Scientist: The target is a DUF2835 domain-containing protein from Vibrionales: MKAYTFSMHISYQQFLRHYSGAASNVLVMTDNGLRLQLPASRLRPFLSQLGIRGRFRVTVSESNKLQAIEQIM

The starting minibinder is: SEEEEENAGENGVRIRALPDYSDEELDRMESILLKYERYLRNGGSEASFSPSEWRIVFMLVGARDLFLRFVRRRRRRRQ

Backbone model:
Amino acid sequence: MKAYTFSMHISYQQFLRHYSGAASNVLVMTDNGLRLQLPASRLRPFLSQLGIRGRFRVTVSESNKLQAIEQIM
Amino acid sequence: SEEEEENAGENGVRIRALPDYSDEELDRMESILLKYERYLRNGGSEASFSPSEWRIVFMLVGARDLFLRFVRRRRRRRQ
């Protein structure tokens, strides 16, 4: 298992505008300076009226299958 | 469910090194980030950002300090 962390700050309206599509992907820079692309739908559970604001840990398999996303802050 | 969706590559992720950005690309990315910070401070229209600019904002806003440290290091070498 491999893990990566990133922070995300996006308003509710911006998330809906840019990431509501079924095939939408989020692209973020990880805390260790990598480029991480993941399905936006997997972030939707963290969306509130305040948007998404927090730090996240993504756990992936060795074949880069998404195993878990956790909000850690 | 059992086999397909919960664990399958339907939700594959991609991890890559950051591209070797040119000085011009880094300057543009920084400019966009600073423009977004002014927008947050002063208000303004979301329409003043293009879709490509929003993608830059969303990628960098969570990594602001890391990105700016990278840019500052690059500039010291140029000076």
């Amino acid at each position: 298992m491999k893990a990566y962390t990133f922070s995300m700050h996006i308003s509710y309206q911006q998330f809906l505008r840019h990431y509501s599509g079924a095939a939408s992907n989020v692209l973020v820079m990880t805390d260790n300076g990598l480029r991480l692309q993941l399905p936006a739908s997997r972030l939707r559970p963290f969306l509130s009226q305040l948007g998404i604001r927090g730090r996240f840990r993504v756990t992936v398999s060795e074949s880069n299958k998404l195993q878990a996303i956790e909000q850690i802050m | 469910s059992e086999e397909e969706e919960e664990n399958a590559g339907e939700n594959g992720v991609r991890i890559r090194a950051l591209p070797d950005y040119s000085d011009e690309e880094l300057d543009r990315m920084e400019s966009i980030l600073l423009k977004y910070e002014r927008y947050l401070r002063n208000g303004g229209s979301e329409a003043s950002f293009s879709p490509s600019e929003w993608r830059i904002v969303f990628m960098l806003v969570g990594a602001r300090d890391l990105f700016l440290r990278f840019v500052r290091r690059r500039r010291r070498r140029r000076q």

Colleague: Every structure and every effect on binding here comes from computation, not measurement.

Scientist: What does Phe58→Arg do in the binder's second helix?

Colleague: It is predicted to be severely damaging. Phe58 nestles against the target's Ile10, Gln14, His18 and Tyr19, while the arginine mutant cannot be placed reliably on the target. A flexible, charged side chain is probably a poor substitute for a ring on this partly aromatic surface.

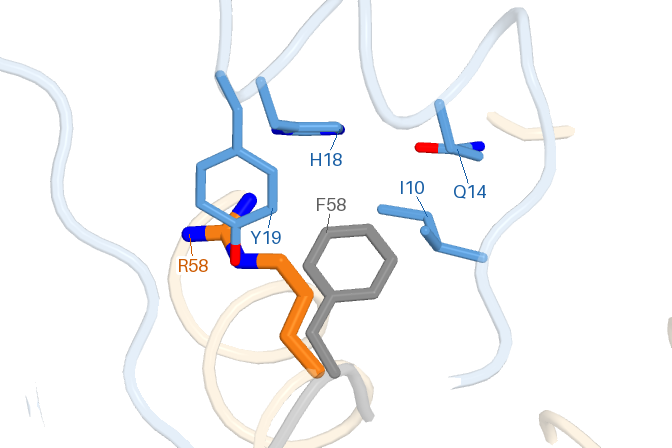
Phe58→Arg is overlaid on the earlier pose beside target Ile10, Gln14, His18 and Tyr19, with the old side chain gray, the new one orange and target residues blue. These views use one predicted model apiece and draw its polar contacts as dashes; the text goes by what most predictions agree on, which may be fewer bonds.

Scientist: And Gly62→Thr, in the loop after that helix?

Colleague: That is a far poorer predicted binder. Gly62 only grazes the target's Ser7 and His9, yet with threonine no dependable arrangement of the complex emerges. There may be little room for a side chain.

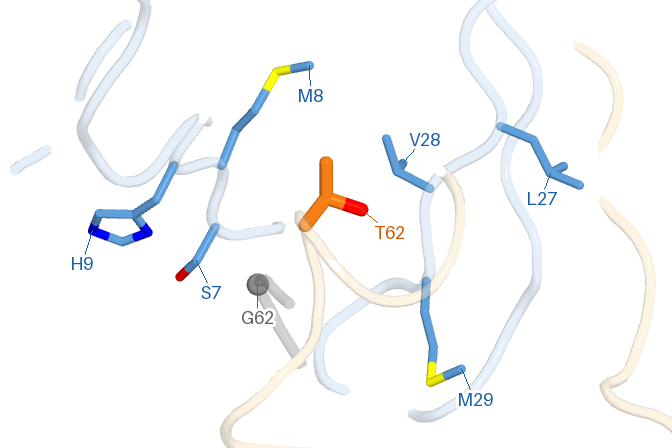
Gly62→Thr is shown with target Ser7, Met8, His9 and Leu27 through Met29.

Scientist: What about Arg16→Val in the binder's first strand?

Colleague: It is predicted to destabilize the complex greatly. Arg16 makes a backbone hydrogen bond with the target's Arg35, with their positive charges close together. Valine keeps the bond, removes that pairing of like charges and rests against Arg35, which also gains a hydrogen bond from binder Tyr21. Those changes look helpful, but binder Met59 loses its backbone bond to target Met29, which may contribute to the cost.

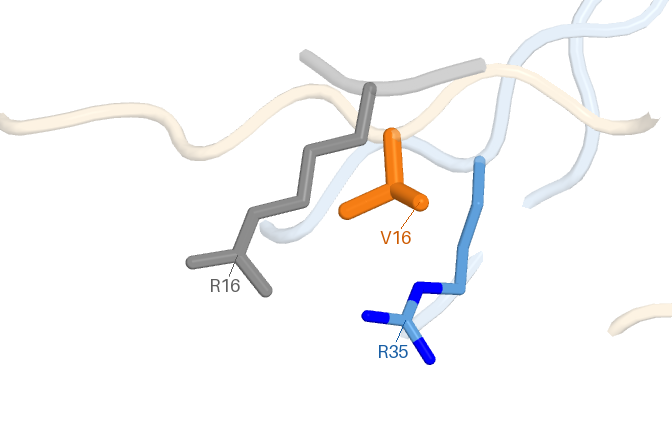
Arg16→Val is shown beside target Arg35.

Scientist: How does Gly62→Gln fare?

Colleague: It is predicted to be very damaging. Glycine's light contact with target Ser7 and His9 gives way to an uncertain binding position. Glutamine lacks threonine's branch next to the backbone, so branching alone seems not to be the problem.

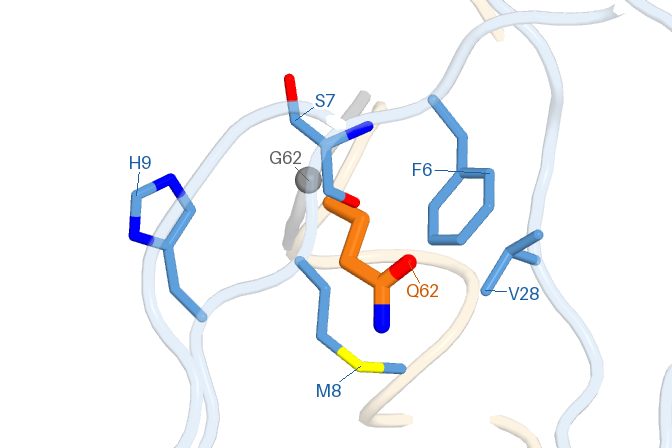
Gly62→Gln is shown with target Phe6 through His9 and Val28.

Scientist: What happens with Ala8→Val, in the loop before the first strand?

Colleague: This change is predicted to be advantageous, and the mutant becomes the incumbent, on which further changes are made. Alanine just brushes the target's Lys65, whereas valine lies against its Gln37, Leu38 and Pro39. The larger nonpolar side chain plausibly gives the loop a firmer seat.

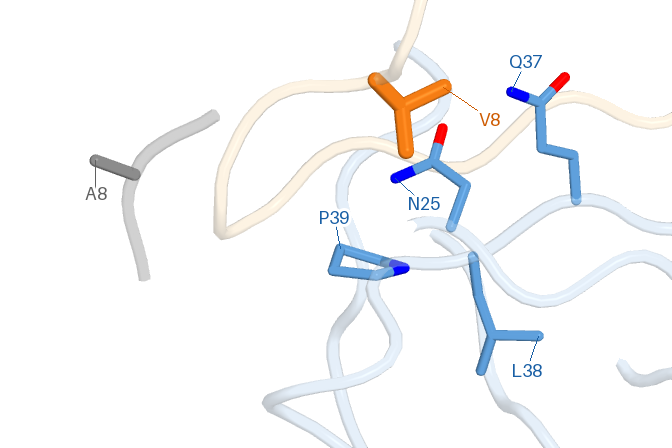
Ala8→Val is shown with the old binder overlaid on the new pose, near target Asn25, Gln37, Leu38 and Pro39.

Scientist: With Val8 in place, what does Arg16→Val do?

Colleague: It gives a much poorer predicted binder than the incumbent. Valine keeps the backbone bond to target Arg35 and packs against that residue, as do binder Tyr21 and Met59. However, binder Asn11 loses its hydrogen bond to target Arg42, and binder Pro19 and Leu66 lose their packing with target Arg35 and Met29, respectively. The local gains apparently do not repay the wider losses.

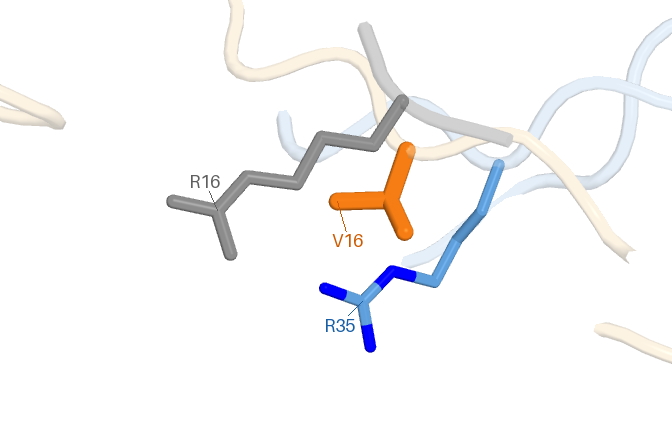
Arg16→Val is shown next to target Arg35.

Scientist: And Phe58→Thr?

Colleague: It is predicted to destabilize the complex. Threonine touches the target's Tyr19 and hydrogen-bonds to it, but gives up the ring's contacts with target Ile10, Gln14 and His18. A small polar group seems unable to replace that breadth of packing.

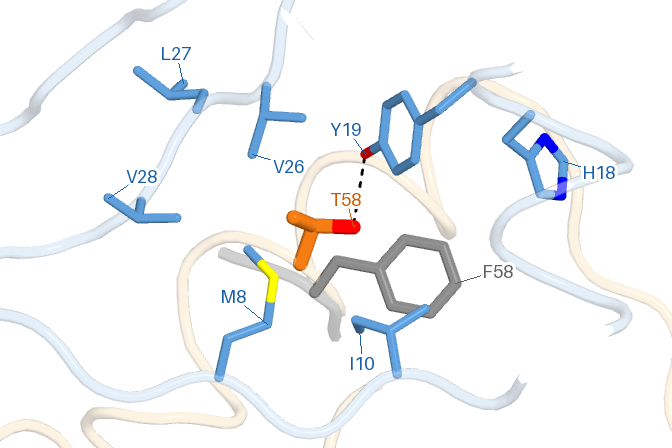
Phe58→Thr is shown with target residues including Ile10, His18 and Tyr19.

Scientist: What is the effect of Gly62→Val?

Colleague: The predicted damage is large. In the incumbent, glycine skims target Ser7, and with valine the binder has no trustworthy placement. Polar and nonpolar replacements both suffer, which points toward limited space or a backbone shape that suits glycine.

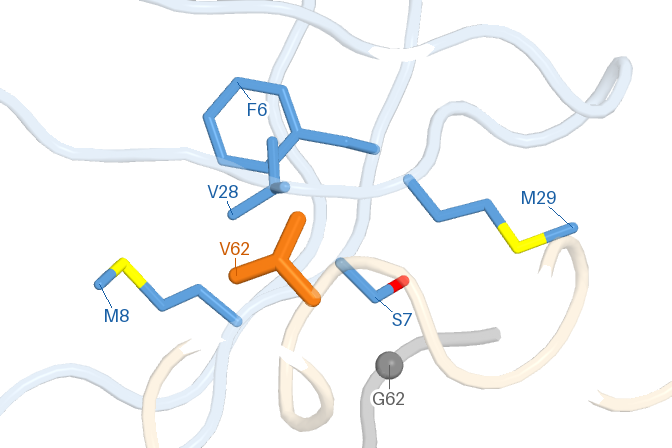
Gly62→Val is overlaid on the earlier pose near target Phe6, Ser7, Met8, Val28 and Met29.

Scientist: What about the neighboring change, Ala63→Gly?

Colleague: That mutant is a far poorer predicted binder. Alanine's methyl group sits against target Met29, which glycine hardly reaches. Binder Leu18 gains contact with target Gly33, while binder Val8 leaves target Pro39. Removing the methyl may both weaken the packing and loosen the loop.

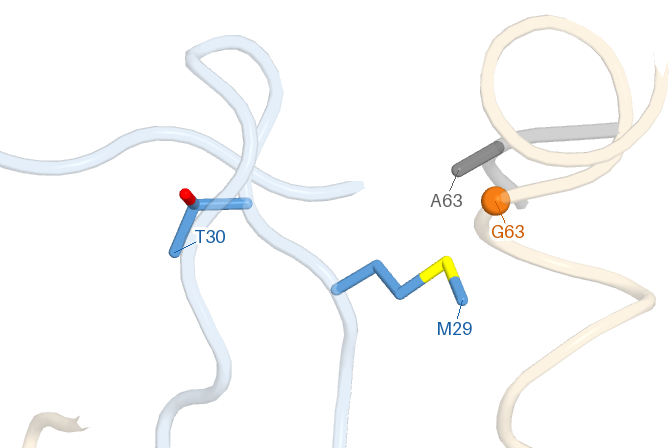
Ala63→Gly is shown with target Met29 and Thr30.

Scientist: How about Glu24→Ala in the binder's first helix?

Colleague: It is predicted to be tolerated, with essentially no change, so the incumbent stays. Neither residue makes a lasting contact with the target. Binder Val8 slips off target Pro39 here too, suggesting that this loss alone costs little.

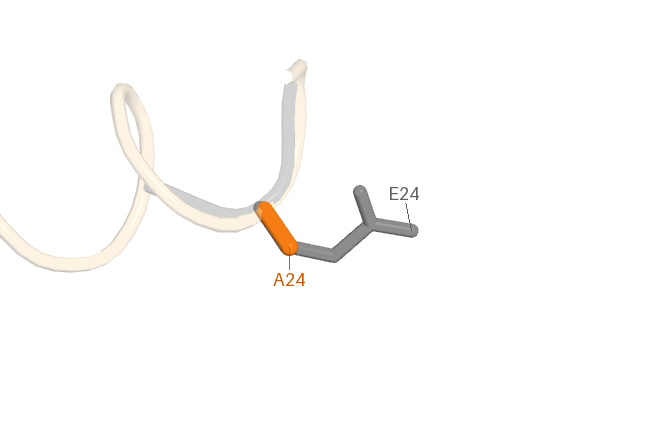
Glu24→Ala is shown with no target residue close enough to draw.

Scientist: And Glu6→Asn, in the same loop as Val8?

Colleague: It is predicted to be damaging. Glu6 has a backbone hydrogen bond to target Gln37, and asparagine holds no consistent contact. Since the bond involves backbone, the side chain may act indirectly, by influencing how the loop lies.

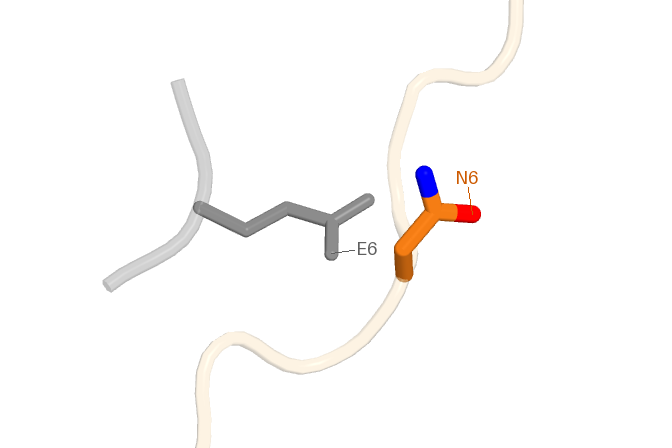
Glu6→Asn is shown with the old binder overlaid on the new pose and no target residue near enough to draw.

Scientist: What does Leu18→Val do, just past the first strand?

Colleague: It makes a poorer predicted binder. Leucine reaches the target's Met29, whereas valine only brushes its Leu34 and Arg35, and binder Pro19 stops packing against Arg35. Both side chains are hydrophobic, so reach and shape probably make the difference.

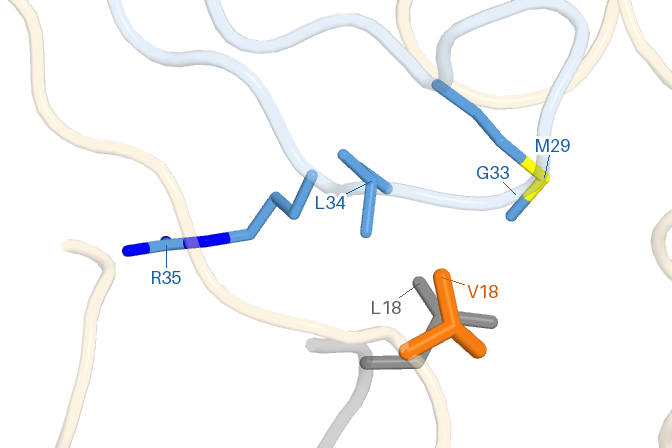
Leu18→Val is shown with target Met29, Gly33, Leu34 and Arg35.

Scientist: Back in the second helix, what about Trp54→Thr?

Colleague: The complex is predicted to be destabilized. Tryptophan lies across target Gln14 and His18. Threonine still touches His18 and hydrogen-bonds to Gln14, but offers far less surface. Binder Glu46 also loses its salt bridge to target Arg17, and new contacts elsewhere apparently do not compensate.

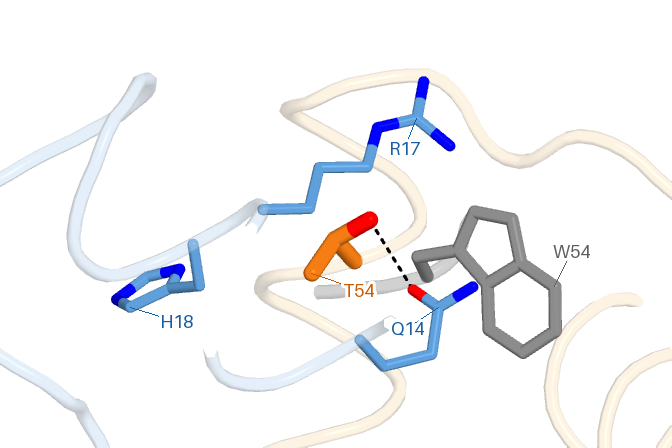
Trp54→Thr is shown with target Gln14, Arg17 and His18.

Scientist: How does Asn7→Pro fare, beside Val8?

Colleague: It is predicted to stabilize the complex, so the incumbent now carries Asn7→Pro + Ala8→Val. The contacts do not explain the gain: both residues lightly touch target Ala23, Asn25 and Gln37, and binder Val13 loses a backbone bond to target Asn64. Proline restricts the backbone and might hold the loop nearer its bound shape.

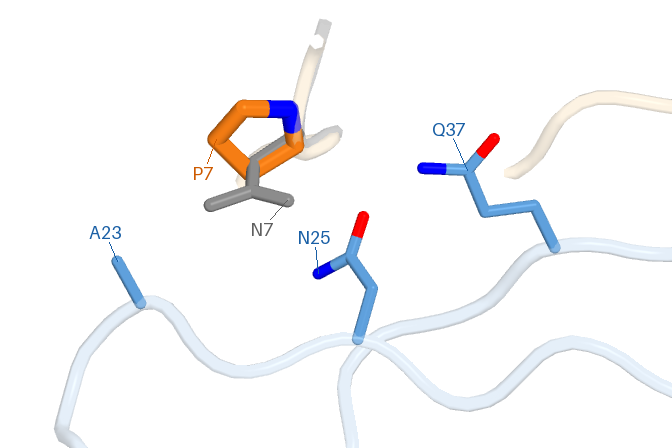
Asn7→Pro is shown with target Ala23, Asn25 and Gln37.

Scientist: What does Phe58→Asn do to this incumbent?

Colleague: It is predicted to be highly damaging. Asparagine stays against target Ile10 and Tyr19 and hydrogen-bonds to the latter, but loses target Gln14 and His18. As with threonine, a new polar bond seems a poor trade for a ring spanning the patch.

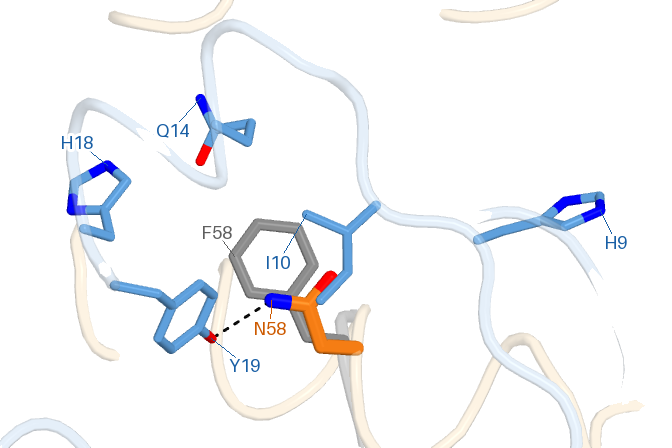
Phe58→Asn is shown with target His9, Ile10, Gln14, His18 and Tyr19.

Scientist: And Arg16→Val, with Pro7 and Val8 both present?

Colleague: Once more it is a far poorer predicted binder. Valine retains the backbone bond to target Arg35 and adds packing there. Meanwhile binder Pro19 comes off Arg35, binder Trp54 comes off target Gln14, and binder Met59 loses its backbone bond to target Met29. The losses differ between backgrounds, so a general shift in fit is likelier than any single broken contact.

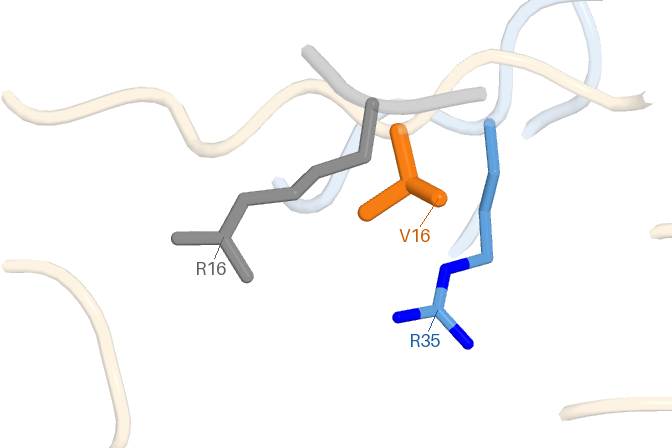
Arg16→Val is shown alongside target Arg35.

Scientist: What about Gly62→Thr in this background?

Colleague: It is predicted to destabilize the complex sharply. This time the binder can be placed, and threonine presses against target Ser7 and Met8, where glycine only grazes Ser7. Binder Met59 loses its backbone bond to target Met29, consistent with the added bulk wedging the chains apart.

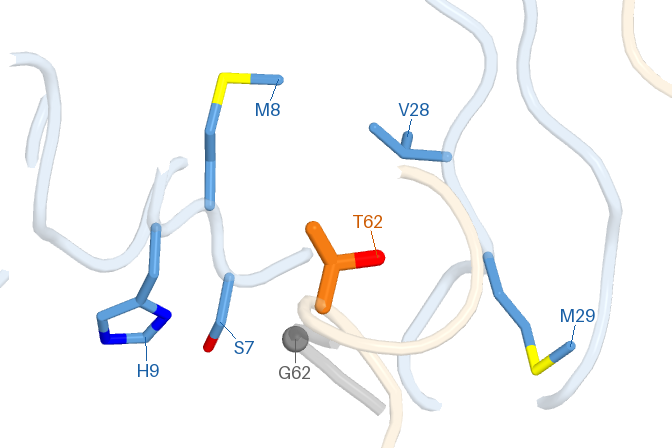
Gly62→Thr is shown with target Ser7, Met8, His9, Val28 and Met29.

Scientist: What happens with Leu60→Val in the second helix?

Colleague: The mutant is a poorer predicted binder. Leucine has a glancing contact with target Met29, and valine has no persistent one. So small a loss explains little, though valine's lower preference for helices may contribute.

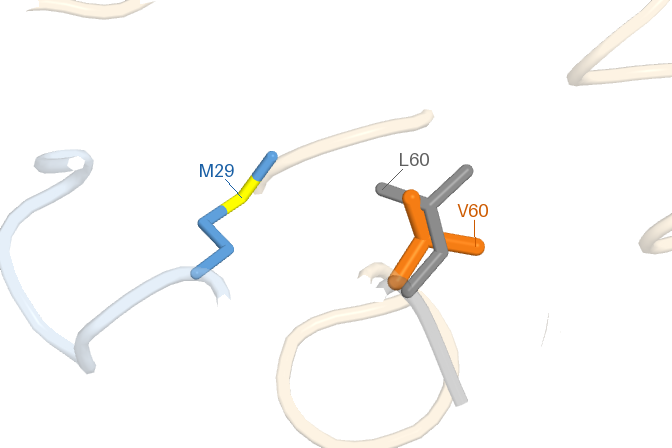
Leu60→Val is shown with target Met29.

Scientist: And Trp54→Ser?

Colleague: It is predicted to be severely damaging. Serine keeps contact with target His18 but not Gln14, and binder Phe58 also loses His18. Binder Tyr36 and Tyr39 gain hydrogen bonds to target Ser11, which seem unable to make up for the missing aromatic surface.

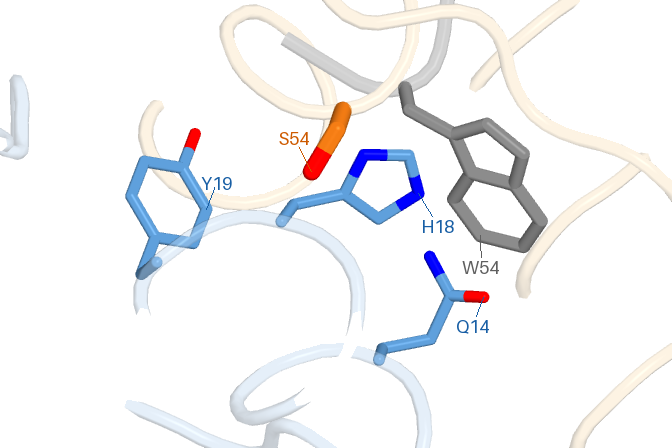
Trp54→Ser is shown with target Gln14, His18 and Tyr19.

Scientist: Which design is best overall?

Colleague: Asn7→Pro + Ala8→Val is a far better predicted binder than the start, and its interface is modelled with confidence. Its sequence is: SEEEEEPVGENGVRIRALPDYSDEELDRMESILLKYERYLRNGGSEASFSPSEWRIVFMLVGARDLFLRFVRRRRRRRQ

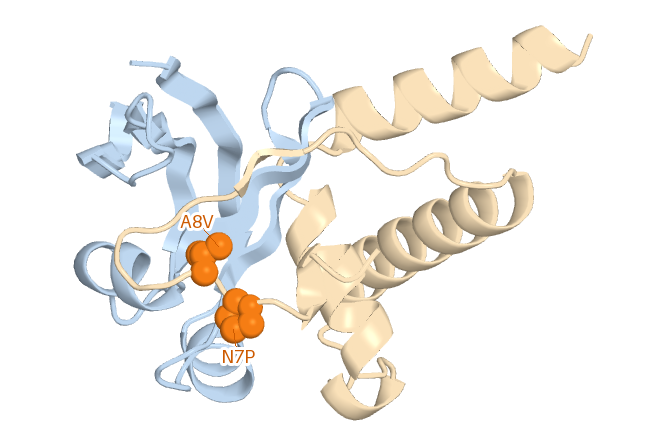
The whole final complex shows the target in pale blue, the binder in pale orange and the Asn7→Pro + Ala8→Val side chains as orange spheres.

Scientist: So what does this target want from a binder?

Colleague: The predictions favor large aromatic side chains at binder positions 54 and 58, covering the target's Ile10, Gln14, His18 and Tyr19, with binder Glu46 forming a salt bridge to target Arg17. Around target Met29, they favor nonpolar packing from binder Leu18 and Ala63, a backbone bond from Met59, and glycine at position 62.

In the modelled complex, binder Arg14 and Arg16 pair through their backbones with target Gln37 and Arg35, while hydrophobic binder Ile15 meets target Tyr4, Leu34 and Leu36. The predicted gains come from the preceding binder loop, with proline at 7 and a valine at 8 that reaches target Leu38 and Pro39.

The predictions argue against trading the aromatic rings for small polar residues, putting arginine at 58, adding bulk at 62 or removing the methyl at 63. They also disfavor asparagine at 6 and valine at 16, 18 or 60. A new hydrogen bond or the removal of a like charge is worth little here if the surrounding fit is lost.